Review of nanobody designs against an isochorismatase-like domain-containing protein

Target, an isochorismatase-like domain-containing protein: MADVRLDASTSALLLQDLQNDLVKSDLRTVEPMGGAALIANCQKLLAKARAVGMLVLHVRVSRRPDMKDAPRPPLGTPPDATGPRMLIEGTAGAEIVSELAPQPQDPVVTKHTTSPFHTTDIGVYLRRYGITTLILTGYSTTGVVEGSLRDARDQDYDCVVVRDCCAAQTVQEHDTCMDIIFPRMGWVAGLDEVIEAIQE

Starting nanobody: EVQLLESGGGEVQPGGSLRLSCAASGFTVSDYYMSWYRQAPGKQREWVSVISPDGITKYAESVKGRFTISRDNAKNTLYLQMSSLRAEDTAVYYCARSFYDDYGFTVLSWGQGTLVTVKP

The two are predicted to dock like this:
């Protein structure tokens, strides 16, 4: 094993899109582990991050009741194709799961895009706190986790993807990202490895 | 080669029942979020019901308790059982293959539609 050390003062834990409508919804699959296990794994990592005084940054997505802030559908998508409404600001569905609730000192950024790096103050927090390393978690592996990894890499952040703290709608897309795509851009590691690597 | 072919529409009296079918080819229905939508004259297409890959169902409030979505995986076919039909249920009904992502629900493919008319 490479001796990777994650310094609490220059690392940030990103808990991304771990919201009721995304990981506690009956309509969404959470693979490979299920929503309850994903949340439990994130709780272990969060507890370690807080114990060493590491910056914890929460990323969330929300929608207007009229959905006019939703992204445009891809070209070739049939018109007027809205589904069940979810992630509506002010509803329980848009809230971060209570098991991972922000503390007053934790920054919370709200996005309307896949990656938080385009439309939020995340960069301000990372620069002001002197952060050089990001510990990435969330739902989904192919959505916000991949998006933030690519944007952070382009901004010269070192990135860790915590395999056990990410999930997707299918095992295939999750494993493809974790086994093939993400290792080109960051350290893909298990929860226990990351916890062991975190240092004061 | 994805195809969705709806059938079962027709005229019905208020309070009556119909069963819509959607025969799918080019993909496996249980791998996707399969939905029914409807479009009344002069209105936007609206979501009616969805069944997830795992078999979880949800309904628009206006049809809850009256409509049932189901599928037959052996026949690769989606169904909508409609009962207690009302005049406001008159619409063209569309079968849809959908994906669920961080932004919500995206329809990937539509069927041609089947007309349901509830007589006054």
């Amino acid at each position: 094993m490479a001796d990777v050390r994650l310094d609490a003062s220059t690392s940030a834990l990103l808990l991304q899109d771990l919201q009721n409508d995304l990981v506690k919804s009956d309509l969404r699959t959470v693979e490979p582990m299920g929503g309850a296990a994903l949340i439990a794994n994130c709780q272990k990592l969060l507890a370690k991050a807080r114990a060493v005084g590491m910056l914890v940054l929460h990323v969330r997505v929300s929608r207007r009741p009229d959905m006019k802030d939703a992204p445009r559908p891809p070209l070739g998508t049939p018109p007027d194709a809205t589904g069940p409404r979810m992630l509506i600001e002010g509803t329980a569905g848009a809230e971060i799961v209570s098991e991972l609730a922000p503390q007053p000192q934790d920054p919370v950024v709200t996005k309307h895009t896949t990656s938080p790096f385009h439309t939020t103050d995340i960069g301000v927090y990372l620069r002001r706190y002197g952060i050089t390393t990001l510990i990435l978690t969330g739902y989904s592996t192919t959505g916000v986790v991949e998006g933030s990894l690519r944007d952070a890499r382009d901004q010269d952040y070192d990135c860790v993807v915590v395999r056990d703290c990410c999930a997707a709608q299918t095992v295939q897309e999750h494993d493809t990202c974790m086994d093939i795509i993400f290792p080109r851009m960051g350290w893909v590691a298990g929860l226990d490895e990351v916890i062991e690597a975190i240092q004061e | 080669e994805v195809q969705l072919l709806e059938s079962g529409g027709g005229e019905v009296q208020p309070g009556g029942s119909l069963r819509l079918s959607c025969a799918a080819s080019g993909f496996t229905v249980s791998d996707y979020y399969m939905s029914w939508y409807r479009q009344a004259p002069g209105k936007q297409r609206e979501w009616v019901s969805v069944i997830s890959p795992d078999g979880i169902t949800k309904y628009a409030e206006s049809v809850k308790g009256r409509f049932t979505i189901s599928r037959d995986n052996a026949k690769n076919t989606l169904y909508l059982q409609m009962s207690s039909l009302r005049a406001e249920d008159t619409a063209v009904y569309y079968c849809a293959r959908s994906f669920y992502d961080d932004y919500g629900f995206t329809v990937l493919s539509w069927g041609q539609g089947t007309l349901v008319t509830v007589k006054p």

Residues are numbered sequentially along each chain, with no antibody scheme applied. Every structure and binding effect described here was predicted by computation, not measured.

The site consisted mostly of loops. Binder Tyr33 in CDR1 and Val50, Ile56 and Lys58 in CDR2 gathered around target Asp26 and Leu27. Framework residues Tyr37, Trp47 and Trp110 lay along the target loop from Pro78 to Pro84. CDR3 touched both regions and reached toward target Asp17, Thr114 and Ser140. Each design was made from the best one so far, called the reference, which at first was the starting nanobody.

Design 1. Tyr33Ile replaced a CDR1 residue that rested against target Leu27 and hydrogen-bonded to its backbone. In this variant, predicted recognition of the target was poorer than in the reference. No reliable binding geometry emerged, but isoleucine has neither the reach nor the hydroxyl of tyrosine, which may explain the loss.

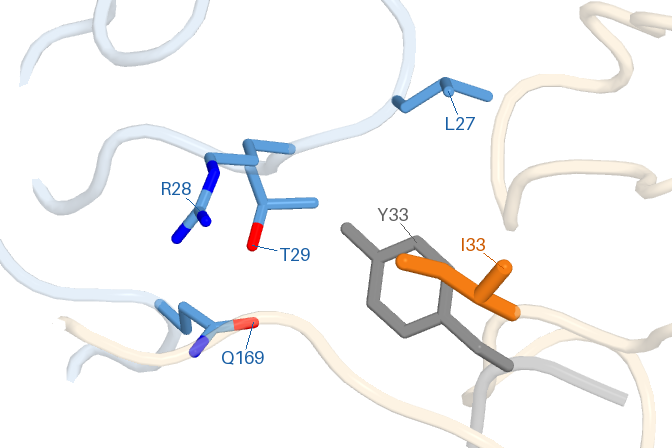
Tyr33Ile is shown with the old side chain in gray, the new one in orange, and target Leu27, Arg28, Thr29 and Gln169 in blue. These views use one predicted model apiece and draw its polar contacts as dashes; the text goes by what most predictions agree on, which may be fewer bonds.

Design 2. Tyr100Leu/Phe105Asn changed two CDR3 aromatics. Tyr100 had touched target Leu27, Arg28 and Met86, with a backbone hydrogen bond to Gln169, while Phe105 had covered target Gly83 and Pro84. The pair yielded a binder expected to grip the target less firmly than the reference. Its placement was uncertain, and this design alone could not separate the two swaps.

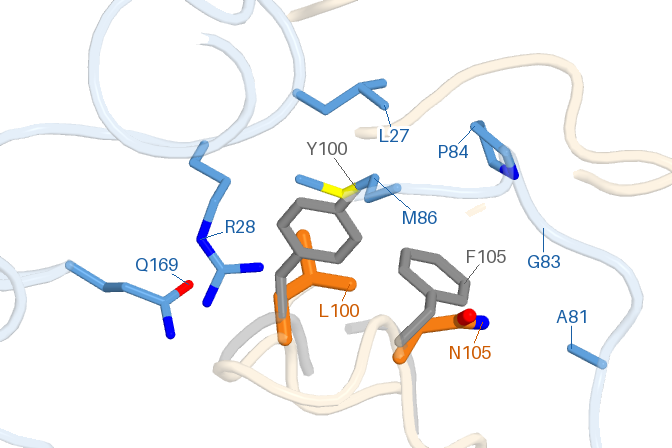
Tyr100Leu/Phe105Asn is shown with target Leu27, Arg28, Gly83, Pro84, Met86 and Gln169.

Design 3. Phe105Ile/Val107Asp altered the CDR3 residues lying against target Gly83 and Pro84, and against target Ala81, respectively. Against the target, this variant was predicted to perform worse than the reference. Its contacts could not be assigned with confidence. Losing the ring or putting a charge beside a largely nonpolar loop could each have contributed.

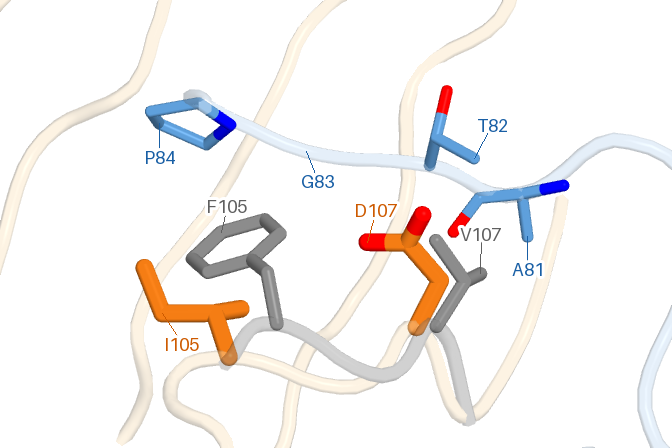
Phe105Ile/Val107Asp is laid onto the earlier design's pose beside target Ala81, Thr82, Gly83 and Pro84.

Design 4. Val107Tyr changed only the CDR3 residue touching target Ala81. Computed recognition of the target was poorer than in the reference, and the model gave no dependable pose. A large ring may fit badly where the compact valine met the loop.

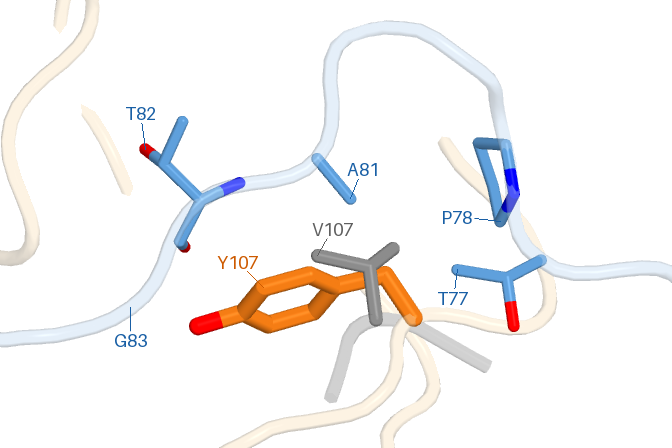
Val107Tyr is shown with target Thr77, Pro78, Ala81, Thr82 and Gly83.

Design 5. Val50Tyr enlarged a CDR2 side chain in contact with target Leu27. It yielded a binder predicted to grip less firmly than the reference. The binding geometry was again unresolved. Crowding is a plausible cause, since several other binder residues already surrounded that leucine.

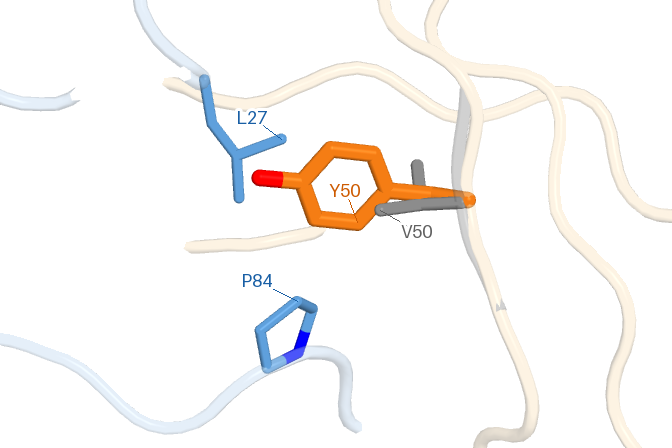
Val50Tyr is laid onto the earlier design's pose beside target Leu27 and Pro84.

Design 6. Tyr100Leu, on its own, replaced the ring that lay against target Leu27, Arg28 and Met86. This variant was predicted to perform far better than the reference and took its place. Leu100 gave up target Leu27 but kept Arg28, Met86 and the backbone bond to Gln169. Binder Ile56 now reached target Leu27, Lys58 formed a salt bridge with target Asp26, and Tyr103 hydrogen-bonded to target Lys111, although Asp102 lost its bond to the backbone of target Val144. The smaller side chain probably let its neighbors settle closer. The result also pointed to Phe105Asn as the liability in design 2.

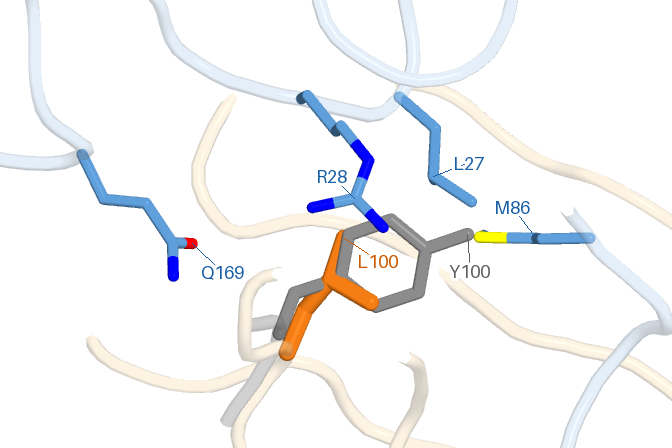
Tyr100Leu is shown with target Leu27, Arg28, Met86 and Gln169.

Design 7. Gly104Glu added an acidic side chain where CDR3 had only grazed target Arg28. Predicted recognition improved over the reference, and the swap was carried forward. Glu104 formed a salt bridge with target Arg63, Tyr103 gained contact and a hydrogen bond with target Asp17, and Trp47 made a backbone-to-backbone bond with target Thr82. Leu100 and Tyr103 lost their packing against target Met86 and Thr114, respectively. The charge pairing, the reseating of CDR3, or both probably accounted for the gain.

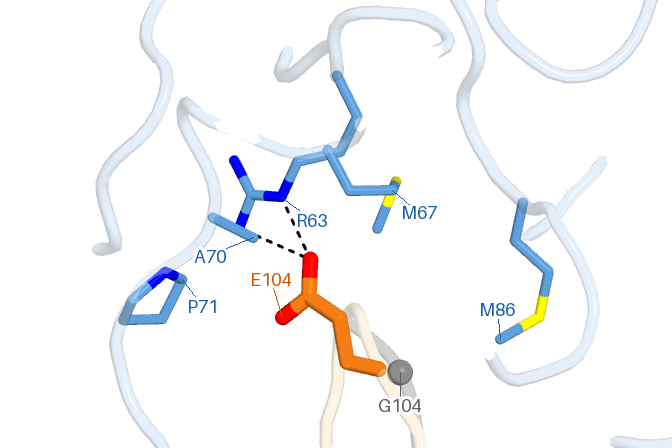
Gly104Glu is shown with target Arg63, Met67, Ala70, Pro71 and Met86.

Design 8. Leu100Asn put a polar residue of similar size where leucine leaned on target Arg28 and bonded through its backbone to target Gln169. It yielded a binder expected to grip far less firmly than the reference. Asn100 hydrogen-bonded to both residues, but the pose shifted. Binder Tyr33 left target Leu27 for Thr29 and Gln169, and Tyr37 came off target Ala81. The new hydrogen bonds apparently did not repay the disturbed packing.

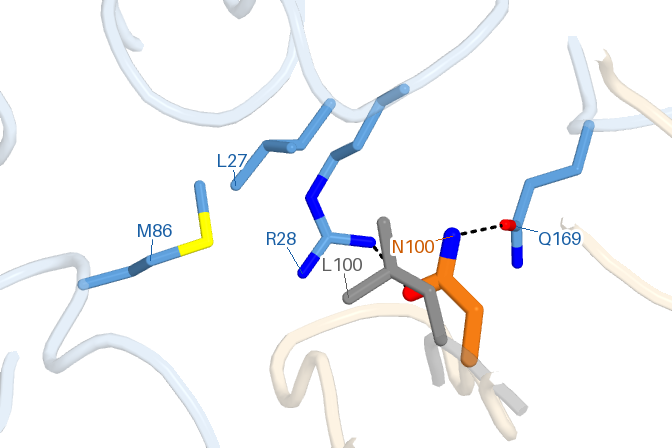
Leu100Asn is shown with target Leu27, Arg28, Met86 and Gln169.

Design 9. Leu100Gln placed a longer amide at the same spot beside target Arg28 and Gln169. Against the target, it was computed to perform far worse than the reference. Gln100 touched both residues, yet the binder moved in much the same way, again parting Tyr33 from target Leu27. Taken with tyrosine and asparagine, this suggested that position 100 suits a side chain that is both moderate in size and nonpolar.

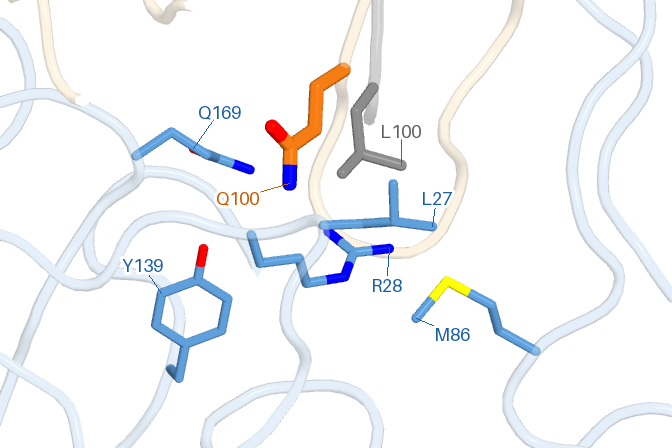
Leu100Gln is shown with target Leu27, Arg28, Met86, Tyr139 and Gln169.

Design 10. Tyr103Lys replaced a CDR3 ring that sat among target Asp17, Leu22, Val61 and Leu87 and hydrogen-bonded to target Asp17 and Lys111. Modelled recognition was poorer than in the reference. Lys103 occupied the same pocket, making a salt bridge to target Asp17 and a hydrogen bond to the backbone of target Tyr139, but it also came close to the positive target Lys111. A partly hydrophobic pocket holding both charges probably prefers a neutral ring whose hydroxyl can donate and accept hydrogen bonds.

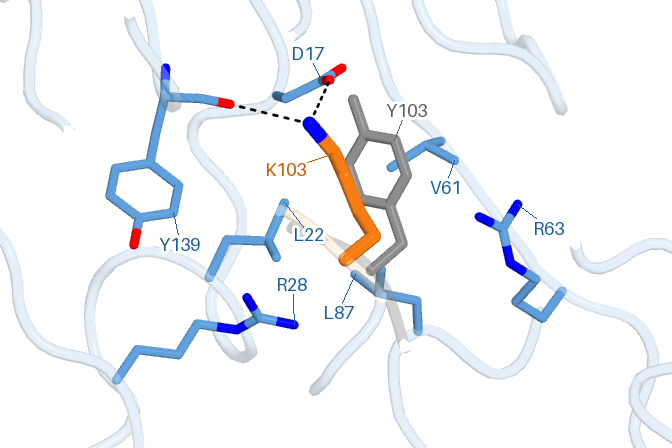
Tyr103Lys is shown with target Asp17, Leu22, Val61, Leu87 and Tyr139.

Design 11. Ser109Tyr changed a CDR3 residue with no consistent target contact. It yielded a binder predicted to grip less firmly than the reference. Tyr109 found no lasting partner either, so the contacts did not explain the result.

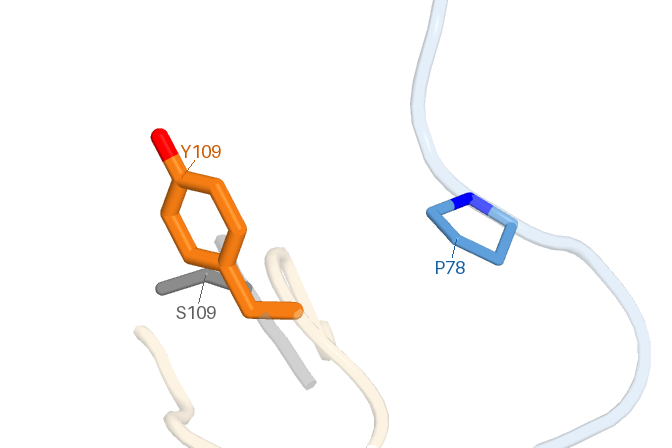
Ser109Tyr is shown with target Pro78.

Design 12. Ile56Ala/Asp101Gly trimmed a CDR2 residue touching target Asp26 and Leu27, and a CDR3 residue whose backbone bonded to target Arg28. The variant was predicted to perform better than the reference, and both swaps were kept. Ala56 and Gly101 preserved those contacts. Leu100 regained target Met86 and Trp110 bonded to the backbone of target Pro79, while Trp47 lost its bond to target Thr82 and Thr106 left target Pro74. Neither larger side chain seemed necessary, though the gain could not be assigned to either swap alone.

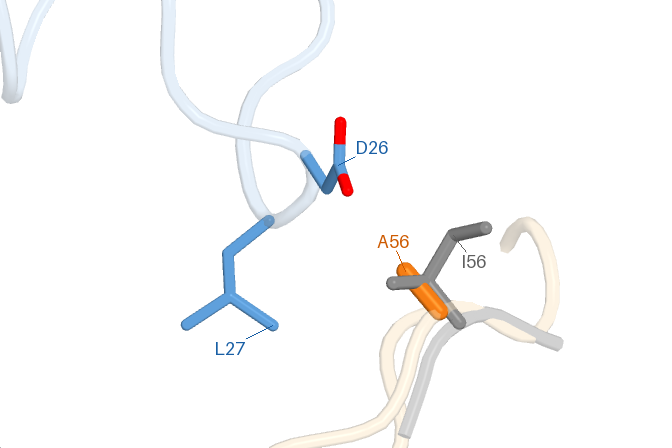
Ile56Ala is shown with target Asp26 and Leu27.

Design 13. Asp102Thr/Tyr103Arg changed adjacent CDR3 residues. Asp102 had hydrogen-bonded to target Ser140 and, through its backbone, to target Arg28, while Tyr103 had filled the pocket at target Asp17 and Lys111. Predicted recognition was far poorer than in the reference. Thr102 kept the backbone bond and touched target Leu22 but lost Ser140. Arg103 made neither of tyrosine's hydrogen bonds and lay against target Val61, Pro71 and the like-charged Arg63. Repulsion and a poorly filled pocket were likely causes, although the threonine may have contributed.

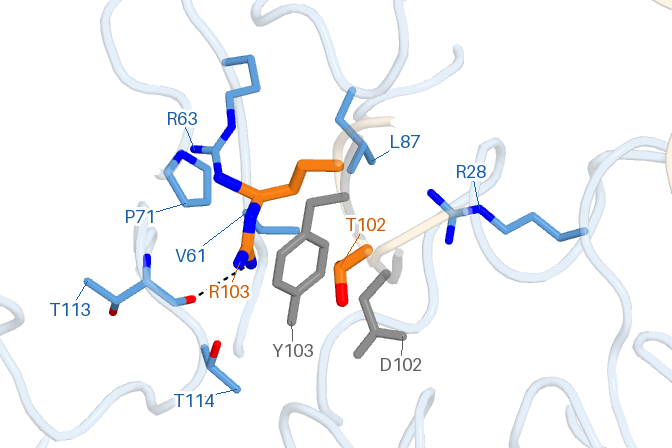
Asp102Thr/Tyr103Arg is shown with target Arg28, Val61, Arg63, Pro71, Leu87 and Thr114.

Design 14. Phe99Leu/Glu104Phe altered two CDR3 positions. Phe99 had no stable target contact, and Glu104 in this reference rested on target Pro71 without its earlier salt bridge. The swaps yielded a binder expected to grip less firmly than the reference. Phe104 still touched that proline and Leu99 gained no partner, so the contacts offered little explanation. Removing an acid near target Arg63 or changing the internal support of CDR3 might have mattered.

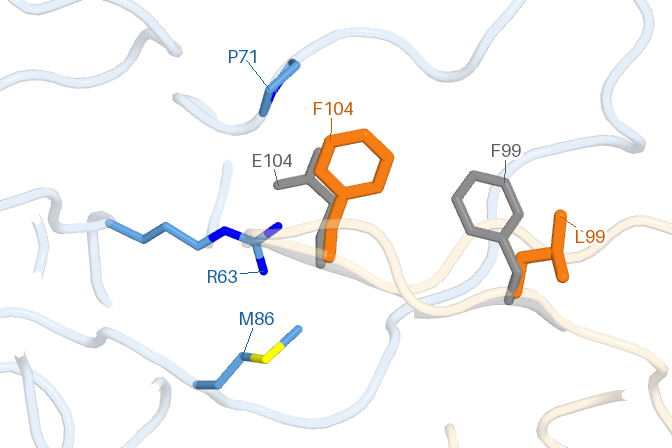
Phe99Leu/Glu104Phe is shown with target Arg63, Pro71 and Met86.

Design 15. Tyr33Trp/Asp102Asn replaced the CDR1 ring on target Leu27 and the CDR3 acid bonded to target Ser140 and Arg28. The variant was computed to perform about on par with the reference, which was retained. Trp33 still bonded to the backbone of target Leu27 but no longer lay against the residue, and Asn102 kept only its backbone bond to target Arg28. Nearby, Phe105 reached target Leu27 and the Tyr103 backbone bonded to target Arg28, while Leu100 lost target Met86. Either both swaps were tolerated or their effects cancelled.

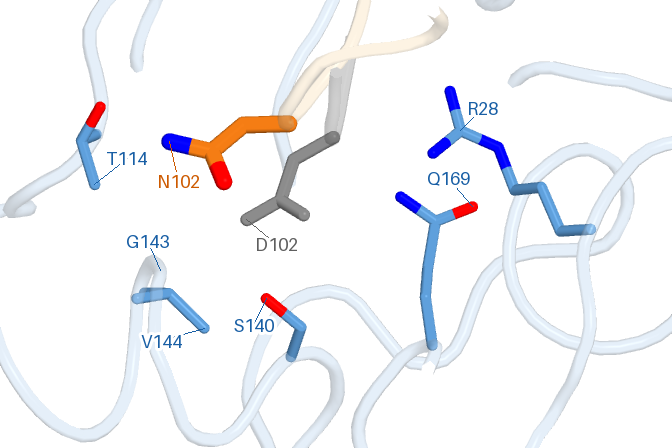
Asp102Asn is shown with target Arg28, Thr114, Ser140, Gly143, Val144 and Gln169.

Design 16. Leu108Tyr enlarged a CDR3 residue that only brushed target Thr77 and Pro78. Predicted recognition was roughly equal to that of the reference, and the swap was not adopted. Tyr108 stayed just as peripheral, which probably explained the indifference. Binder Tyr103 gained contact with target Pro71, while Trp110 lost its bond to target Pro79.

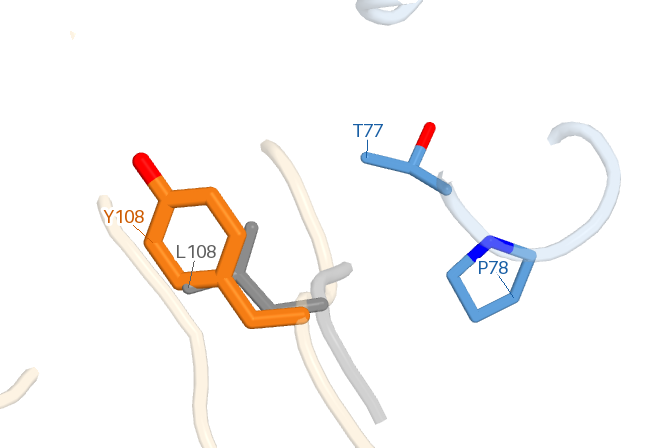
Leu108Tyr is shown with target Thr77 and Pro78.

Design 17. Phe105Val/Leu108Val shortened the CDR3 residue covering target Pro84 and Met86 and the one skirting target Thr77 and Pro78. It yielded a binder predicted to grip far less firmly than the reference. Val105 reached only target Pro84, and Val108 remained marginal. Binder Tyr37, Ala56 and Leu100 lost target Ala81, Asp26 and Met86, respectively. Loss of the ring was the likelier cause, in line with designs 2 and 3, but Phe105Val was not tested alone.

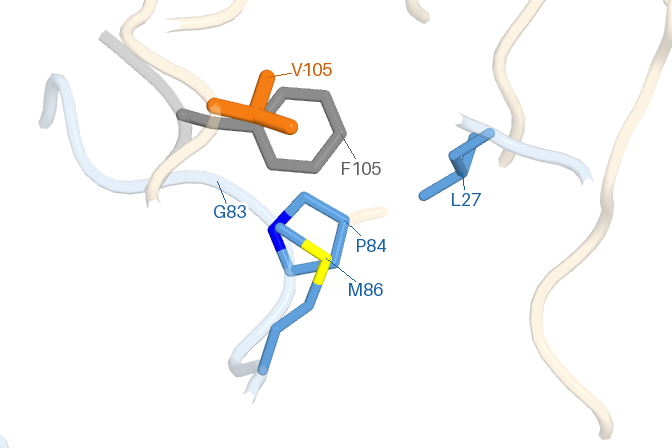
Phe105Val is shown with target Leu27, Gly83, Pro84 and Met86.

The best overall was design 12, which differed from the start by Ile56Ala/Tyr100Leu/Asp101Gly/Gly104Glu. It was predicted to bind far better than the starting nanobody, with moderate confidence in the modelled interface.

Final nanobody: EVQLLESGGGEVQPGGSLRLSCAASGFTVSDYYMSWYRQAPGKQREWVSVISPDGATKYAESVKGRFTISRDNAKNTLYLQMSSLRAEDTAVYYCARSFLGDYEFTVLSWGQGTLVTVKP

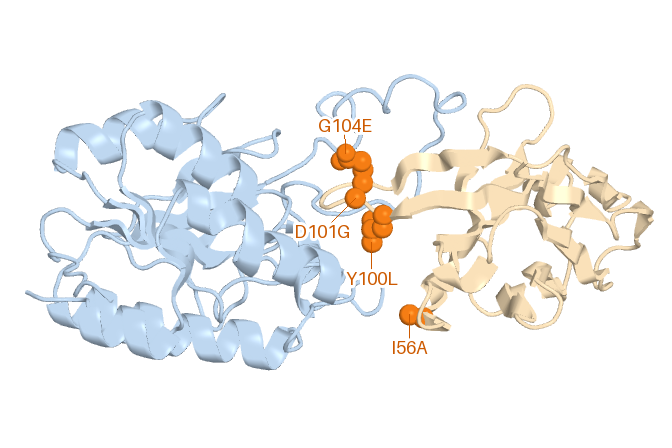
The final complex is shown with the target in pale blue, the binder in pale orange, and the side chains that differ from the start as orange spheres.

For this target, the predictions favor an interface carried largely by binder positions 100, 103 and 105. They favor a medium nonpolar side chain, leucine, at 100 against target Arg28 and Met86, tyrosine at 103 between target Asp17 and Lys111, and phenylalanine at 105 over target Pro84 and Met86. Glutamate is favored at 104, near target Arg63 and Pro71, although its salt bridge did not persist. Around target Leu27, they favor a hydrogen-bonding aromatic at binder position 33 and a compact residue at 50, while 56 and 101 can be small. They weigh against amides at 100, positive charge at 103, removal of the ring at 105, and tyrosine at 50, 107 or 109.